Engineer: The target is the Toprim domain of YusF, an uncharacterized Bacillus subtilis protein.

Target sequence: EKVMIVEGKSDKEKIESVLNEPMRIICTNGTISQLRLEELADELYDKDVYILVDADESGEKLRKQLKREFNEACHLHVDRAYKEVAAAP

Starting minibinder: SSPREDRRAVRRASETAASLAGAVESGRATPEDVERALRELSRNPVVARIVDIAVEAAKAFRGVSRLETPRDYIELLELLHLGAVLWLNLNQ

Backbone model:
Amino acid sequence: EKVMIVEGKSDKEKIESVLNEPMRIICTNGTISQLRLEELADELYDKDVYILVDADESGEKLRKQLKREFNEACHLHVDRAYKEVAAAP
Amino acid sequence: SSPREDRRAVRRASETAASLAGAVESGRATPEDVERALRELSRNPVVARIVDIAVEAAKAFRGVSRLETPRDYIELLELLHLGAVLWLNLNQ
């Protein structure tokens, strides 16, 4: 099973709008507690995990947290231009 | 087209979308420039499908029936870039 972890709800919505296939997407709403991180690790240890977080300070903190528990996860990197779109109404 | 050709085309689309988004934001490219580039990229059928999906998503997020403004096209290009990155990482 493929599972994607994203930081925010708007990221989840945009990803869902451009995916060609259904995928489970977990939104963390920012950096997470050690307890929550351990819960995710236990739930997802046998899944194909994809991590897409913002290329800003909070996103990098979340990526580092997730990398410690999901060392073999695929970390997706998008260019800065993706993050410069003003929020849609 | 072959899987390798598709991956090259999608990677090219990903890179072009990111570059054009910056160019539109800075005023160095117009909506017409974007349309021309997308027609060329869409010669590849996988890219064409990703573009079509991104266009419909952009209309939805912008709340418009047609893409007209530079901001509409920036949204399109960012969604195209995201869709291309996702395709590359999920279709190995």

Analyst: Every structure and binding outcome here is computed, not measured.

Engineer: What happens with Glu25 to Asn, Glu75 to Thr and Leu82 to Tyr in the binder?

Analyst: Predicted affinity decreases sharply, and the binder has no reliable placement. In the starting sequence, Glu75 forms a salt bridge with target Lys14, and Leu82 lies against the target's Lys14, Ile15, Val18 and Tyr82. Losing the charge or disturbing that greasy contact could outweigh removing Glu25's repulsion with target Glu84.

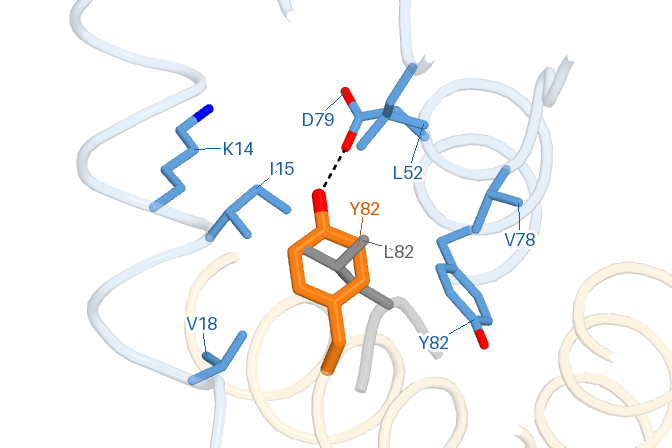
Leu82 to Tyr near target Lys14, Ile15 and Val18, with the old side chain gray, the new one orange and target residues blue. Only one of the repeated predictions is pictured each time, with dashes for its possible hydrogen bonds; only those that persist from model to model count as bonds in the text.

Engineer: Back on the starting sequence, what about Ile53 to Phe and Val85 to Leu?

Analyst: This design is predicted to bind far more weakly, with no dependable docking. Ile53 originally meets target Val18, and Val85 meets target Val78. Both replacements are hydrophobic but larger, so crowding is possible.

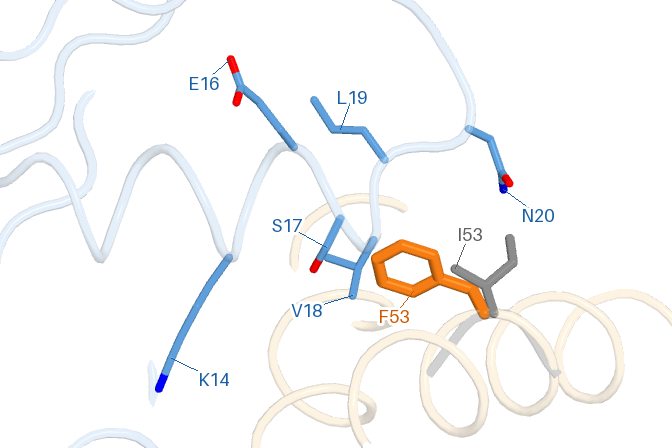
Ile53 to Phe, laid onto the earlier pose, near target Val18, Leu19 and Asn20.

Engineer: And Asn89 to Tyr with Leu90 to Phe?

Analyst: The pair is expected to hurt. Tyr89 keeps target Leu76 and adds Cys74. Phe90 touches more of the target, including Met4 and Leu19, but lacks Leu90's backbone hydrogen bond to target Lys2. Wider contact need not mean a better fit.

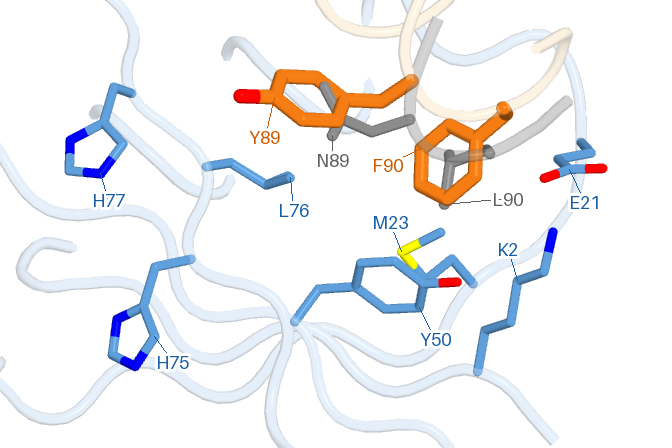
Asn89 to Tyr and Leu90 to Phe near target Lys2, Met23, Tyr50 and Leu76.

Engineer: How do Glu75 to Asp, Leu82 to Arg and Leu86 to Tyr fare?

Analyst: They come out far behind in the prediction, without a trustworthy pose. Leu86 normally sits against the target's Met4, Ile15 and Leu19. Putting a charge and a hydroxyl where both leucines meet hydrophobic surface probably costs, and the shorter Asp75 may not reach target Lys14.

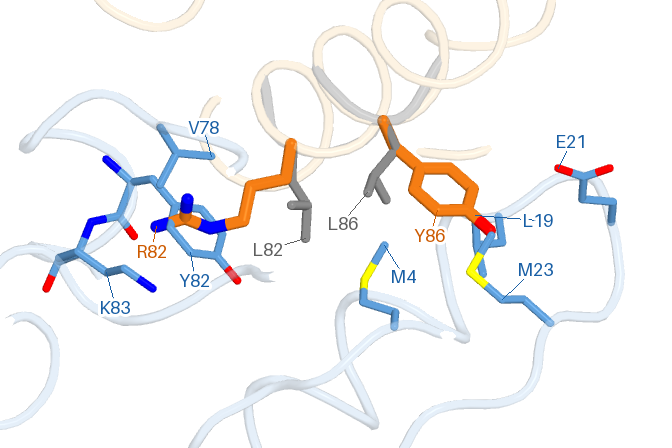
Leu82 to Arg and Leu86 to Tyr, laid onto the earlier pose, near target Met4, Leu19 and Val78.

Engineer: What about Ile53 to Arg and Asn89 to His?

Analyst: Predicted affinity increases, and this becomes the parent sequence. Where Ile53 touches target Val18, Arg53 reaches along the target's Leu19 and Asn20 and hydrogen-bonds to the Leu19 backbone. A long donor seems well suited to this loop beyond the target helix. His89 retains target Leu76, though its share of the gain is unknown.

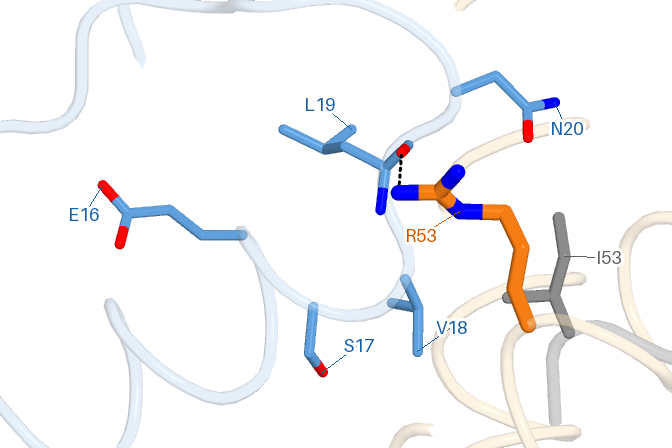
Ile53 to Arg near target Val18, Leu19 and Asn20.

Engineer: From there, what do Ala21 to Arg, Glu25 to Phe and Phe61 to Arg do?

Analyst: Predicted affinity is essentially unchanged, so the parent sequence stays. Position 21 still touches target Tyr82, and Phe25 gains the target's Val85 and Ala88. However, Arg61 gives up Phe61's contacts with target Glu13 and Ser17 and puts positive charge beside target Lys14, whose salt bridge with binder Glu75 disappears. Gains and losses may cancel.

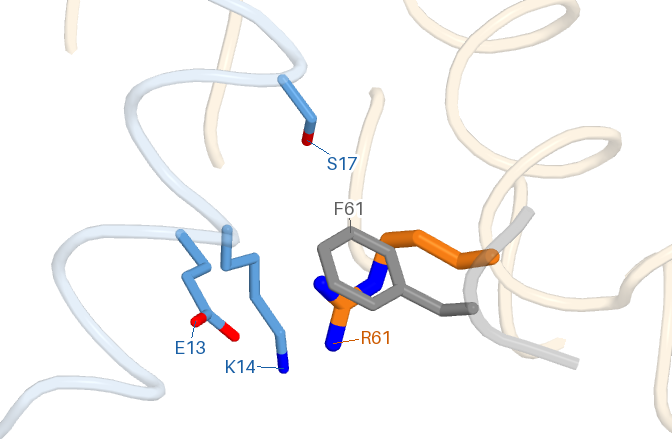
Phe61 to Arg near target Glu13, Lys14 and Ser17.

Engineer: Suppose Ala21 to Arg and Glu25 to Phe come with Gly22 to Arg instead?

Analyst: That design is predicted to bind more tightly and is the new parent sequence. Arg21 leaves target Tyr82 to hydrogen-bond with the Asp79 backbone and rest against Arg80. Arg22 reaches target Lys83, Phe25 grazes target Val85, and binder Glu78 gains a salt bridge with target Lys14. Longer side chains apparently help the first helix reach this loop.

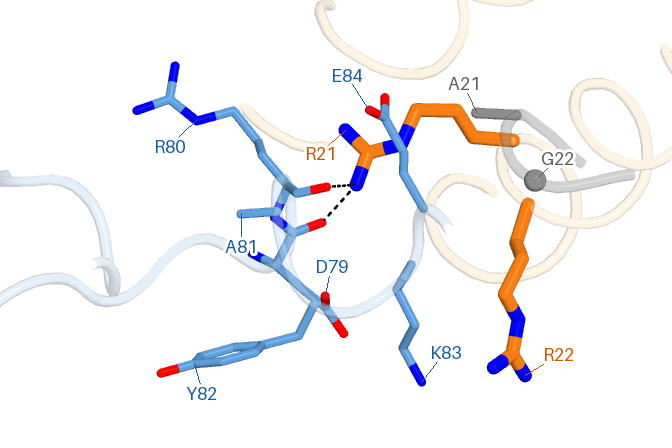
Ala21 to Arg and Gly22 to Arg near target Asp79, Arg80 and Lys83.

Engineer: What of Val51 to Ile, Asp52 to Ala and Phe61 to Arg?

Analyst: They come out about level in the prediction and are not kept. Positions 51 and 52 make no lasting target contact before or after. Arg61 again approaches target Lys14 and the binder's Glu75 salt bridge again vanishes, so that bridge appears dispensable here.

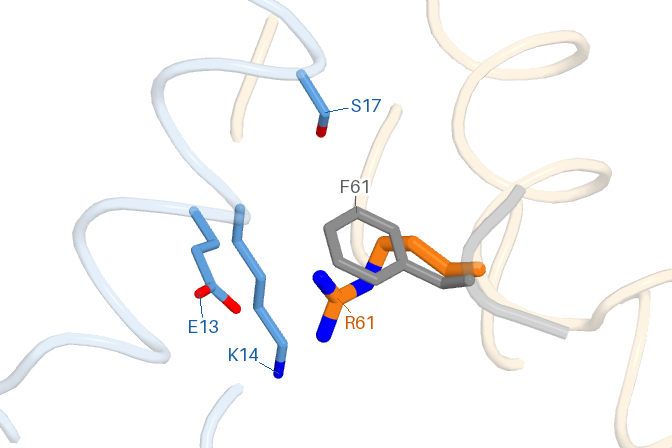
Phe61 to Arg beside target Glu13, Lys14 and Ser17.

Engineer: And Phe25 to Trp, Glu78 to Tyr and His81 to Phe?

Analyst: Predicted affinity falls steeply, and the binder shifts. Tyr78 touches the target's Lys14 and Tyr82 but cannot replace Glu78's salt bridges with Lys14 and Arg80. His81's hydrogen bond to the target Asp79 backbone is gone, and neither Phe81 nor Trp25 holds a steady contact. These rings probably substitute poorly for specific polar pairings.

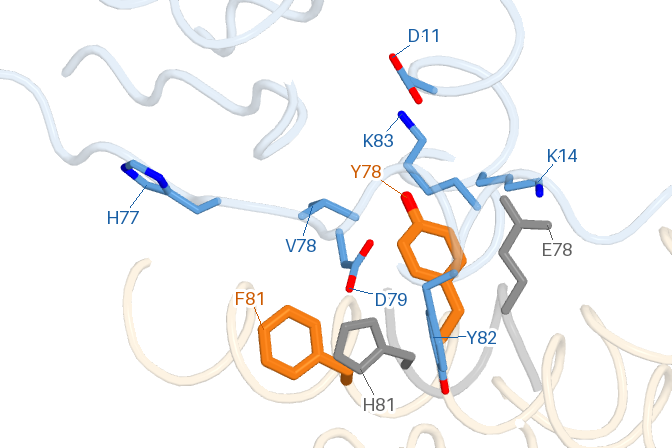
Glu78 to Tyr and His81 to Phe near target Lys14, Val78, Asp79 and Tyr82.

Engineer: How about Ala37 to Val, Val46 to Glu and Leu82 to Ile?

Analyst: This design comes out ahead in the prediction, and all three mutations carry forward in the parent sequence. Positions 37 and 46 have no steady target contact either way. Leu82 presses against the target's Lys14, Ile15 and Val18, whereas Ile82 only brushes them, along with Val78 and Arg80. The contacts don't explain the gain.

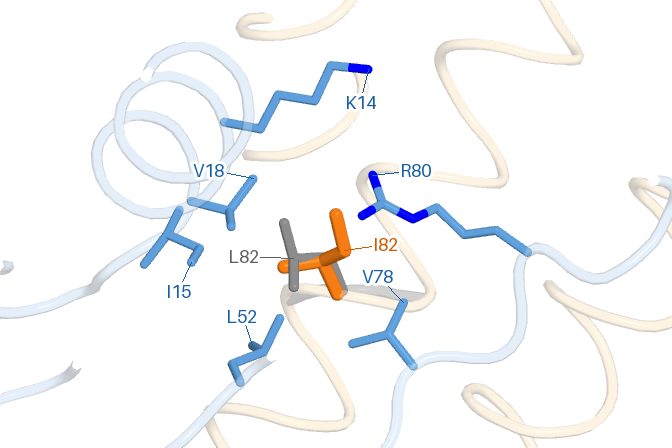
Leu82 to Ile near target Lys14, Ile15, Val18, Val78 and Arg80.

Engineer: What follows from Ile82 to Trp, Leu86 to Met and His89 to Ile?

Analyst: Predicted affinity decreases. Trp82 reaches the target's Ile15, Leu52, Leu76 and Val78, Met86 adds Met23, and Ile89 trades Cys74 and Leu76 for Lys2 and Tyr50. Meanwhile, binder Arg53 loses its hydrogen bond to target Asn20, and binder Glu78 its salt bridge with target Arg80. The patch can house a large ring, but perhaps at the expense of surrounding polar contacts.

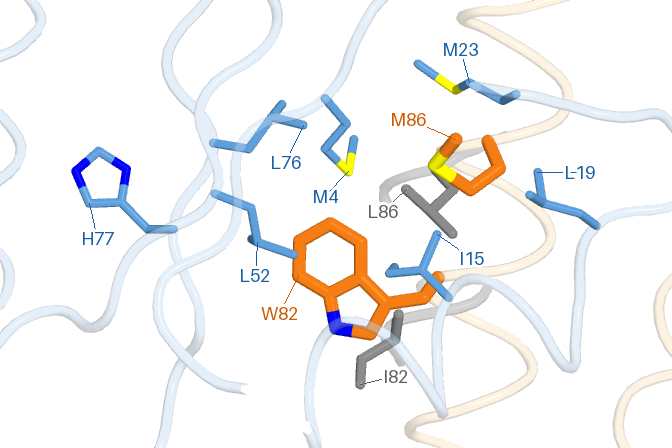
Ile82 to Trp and Leu86 to Met near target Met4, Ile15, Leu52 and Leu76.

Engineer: And Leu86 to Gly with Leu90 to Phe?

Analyst: These are expected to hurt badly. Without a side chain, Gly86 gives up Leu86's close fit against the target's Met4, Ile15 and Leu19, and it may loosen the helix. Phe90 again lacks the backbone bond to target Lys2, and binder Arg53 loses its hydrogen bonds to the target loop.

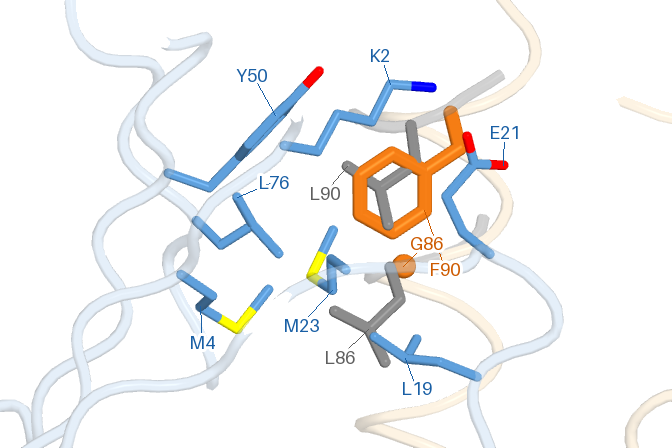
Leu86 to Gly and Leu90 to Phe near target Lys2, Met4, Leu19 and Met23.

Engineer: What about His81 to Ser and Gly83 to Leu?

Analyst: The design is predicted to bind much more weakly, and its placement is uncertain. Serine is probably too short to copy His81's contacts with target Val78 and Asp79. Gly83 lies just beside target Val18, where leucine may not fit.

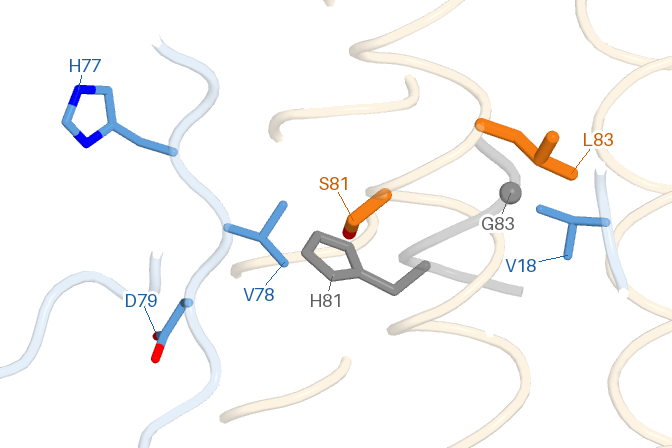
His81 to Ser and Gly83 to Leu near target Val18, Val78 and Asp79.

Engineer: How do Arg53 to Glu, Ala54 to Ile and Glu78 to Lys do?

Analyst: Predicted affinity drops heavily, leaving no convincing complex. Glu53 cannot donate arginine's hydrogen bonds, and Lys78 would face the target's positive Lys14 and Arg80, which Glu78 pairs with. Ile54 also adds bulk where alanine skims target Val18.

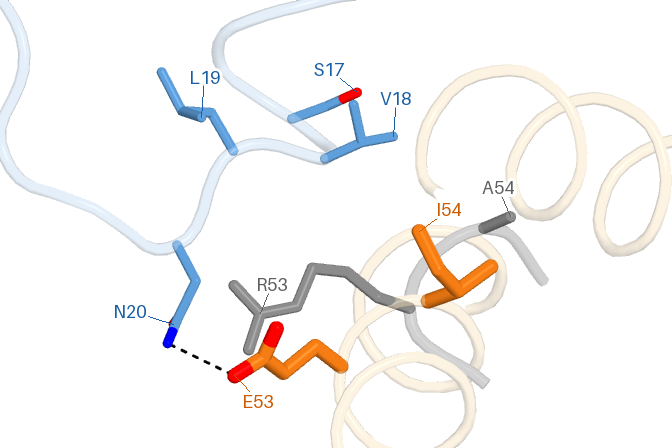
Arg53 to Glu and Ala54 to Ile near target Val18, Leu19 and Asn20.

Engineer: And Arg53 to His, Ala57 to Ile and Leu79 to Val?

Analyst: This set lands far behind in the prediction, with no settled pose. Histidine may lack arginine's reach to the target loop, Ile57 could crowd target Ser17 where alanine fits, and Val79 would likely cover target Lys14 and Val18 less well than leucine.

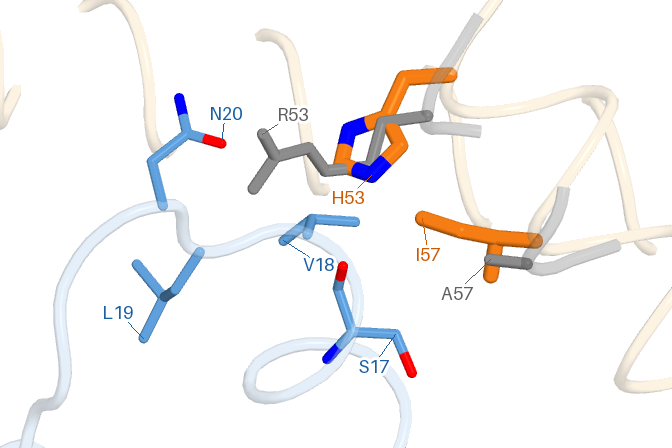
Arg53 to His and Ala57 to Ile near target Ser17, Leu19 and Asn20.

Engineer: What happens with Leu79 to Tyr, Ile82 to Leu and Leu90 to Gln?

Analyst: Much weaker binding is predicted. Tyr79 keeps target Lys14 and Val18, but binder Phe61 loses target Glu13 and Lys14. Gln90 hydrogen-bonds to the target Glu21 backbone, abandoning Lys2, Met23 and Tyr50. Leu82 resumes the contacts it makes in earlier parent sequences, so the other mutations are likelier causes.

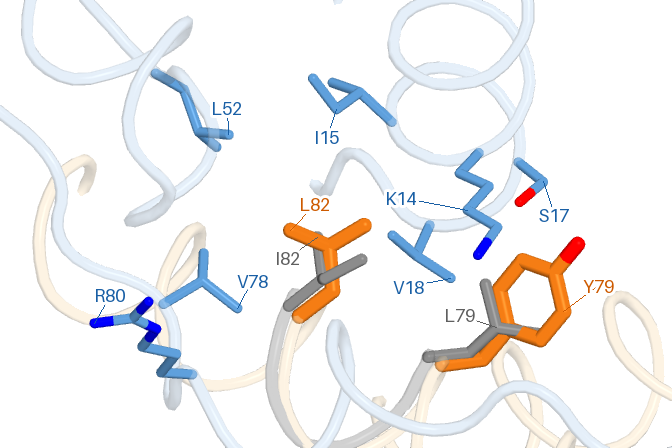
Leu79 to Tyr and Ile82 to Leu near target Lys14, Ile15 and Val18.

Engineer: What about Ala54 to Tyr and Phe61 to Glu?

Analyst: They are expected to hurt greatly. Tyr54 gains a hydrogen bond to the target Val18 backbone, but neighboring Arg53 no longer lies against target Val18 and Leu19. Glu61 loses Phe61's hold on the target helix and finds no salt bridge, possibly because target Glu13 repels it.

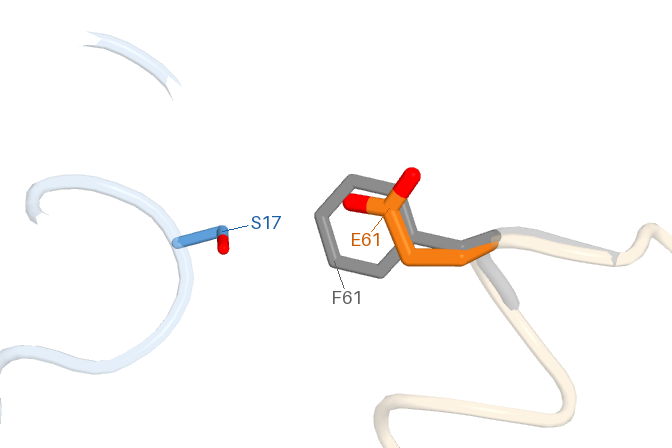
Phe61 to Glu near target Ser17, with the old binder laid onto the new pose.

Engineer: And Arg22 to Ser, Arg53 to Met and Glu75 to Asp?

Analyst: Predicted affinity decreases by a wide margin. In the parent sequence, Arg22 now pairs with target Asp79 and Glu75 with target Lys14; both salt bridges go. Met53 touches target Val18 and Asn20 without hydrogen bonding, suggesting that length alone does not replace arginine.

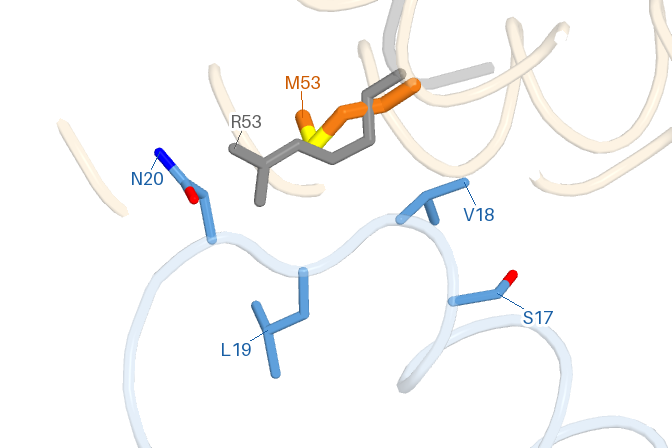
Arg53 to Met near target Val18, Leu19 and Asn20.

Engineer: How do Ala18 to Gly, Arg21 to Trp and Ser26 to Pro fare?

Analyst: They come out behind in the prediction. Trp21 covers the target's Ala81, Tyr82 and Val85, where Arg21 now makes only light contact nearby. But Gly18 loses target Asp79, and binder Glu78 loses its salt bridge with target Arg80. Pro26 has no steady target contact, though it and the glycine may destabilize the first helix.

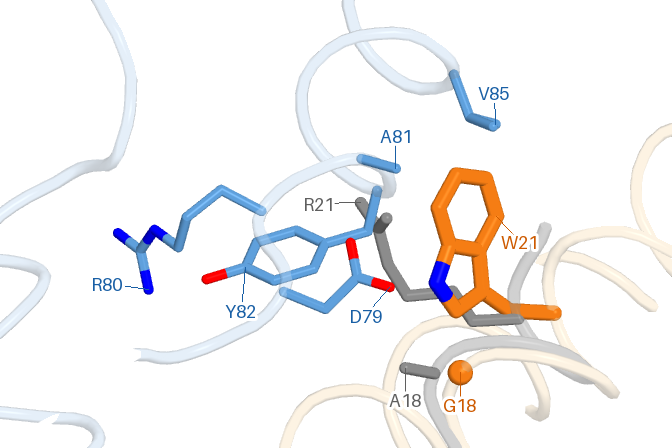
Ala18 to Gly and Arg21 to Trp near target Asp79, Ala81, Tyr82 and Val85.

Engineer: Which design is best overall?

Analyst: The current parent sequence, which carries Ala21 to Arg, Gly22 to Arg, Glu25 to Phe, Ala37 to Val, Val46 to Glu, Ile53 to Arg, Leu82 to Ile and Asn89 to His. It is predicted to bind far more tightly than the starting sequence, through a confidently modelled interface.

Final sequence: SSPREDRRAVRRASETAASLRRAVFSGRATPEDVERVLRELSRNPEVARIVDRAVEAAKAFRGVSRLETPRDYIELLELLHIGAVLWLHLNQ

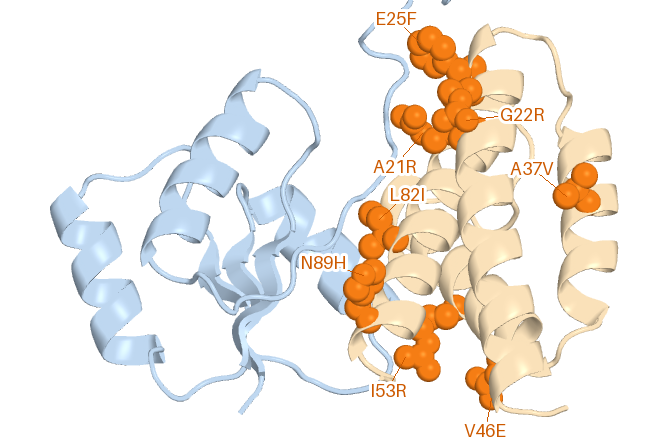
The final complex, with the target pale blue, the binder pale orange and side chains that differ from the start as orange spheres.

Engineer: So what does this target want from a binder?

Analyst: The predictions favor aliphatic side chains along the binder's fourth helix: Leu79 against target Lys14 and Val18, isoleucine or leucine at 82, Leu86 against target Met4, Ile15 and Leu19, and Leu90 against target Met23 and Tyr50. Phe61 covers the target helix, though arginine is tolerated there.

Around that core, they favor polar partners: Arg53 donating hydrogen bonds to target Leu19 and Asn20, Glu78 between target Lys14 and Arg80, with Glu75 in a supporting role, and His81 and Arg22 engaging target Asp79.

They disfavor aromatic or polar replacements in the aliphatic core, bulk at binder positions 54, 57 and 83, reversed charges at 53 and 78, and glycine or proline introduced into helices. Since the mutations come in groups, each single-position preference remains an inference.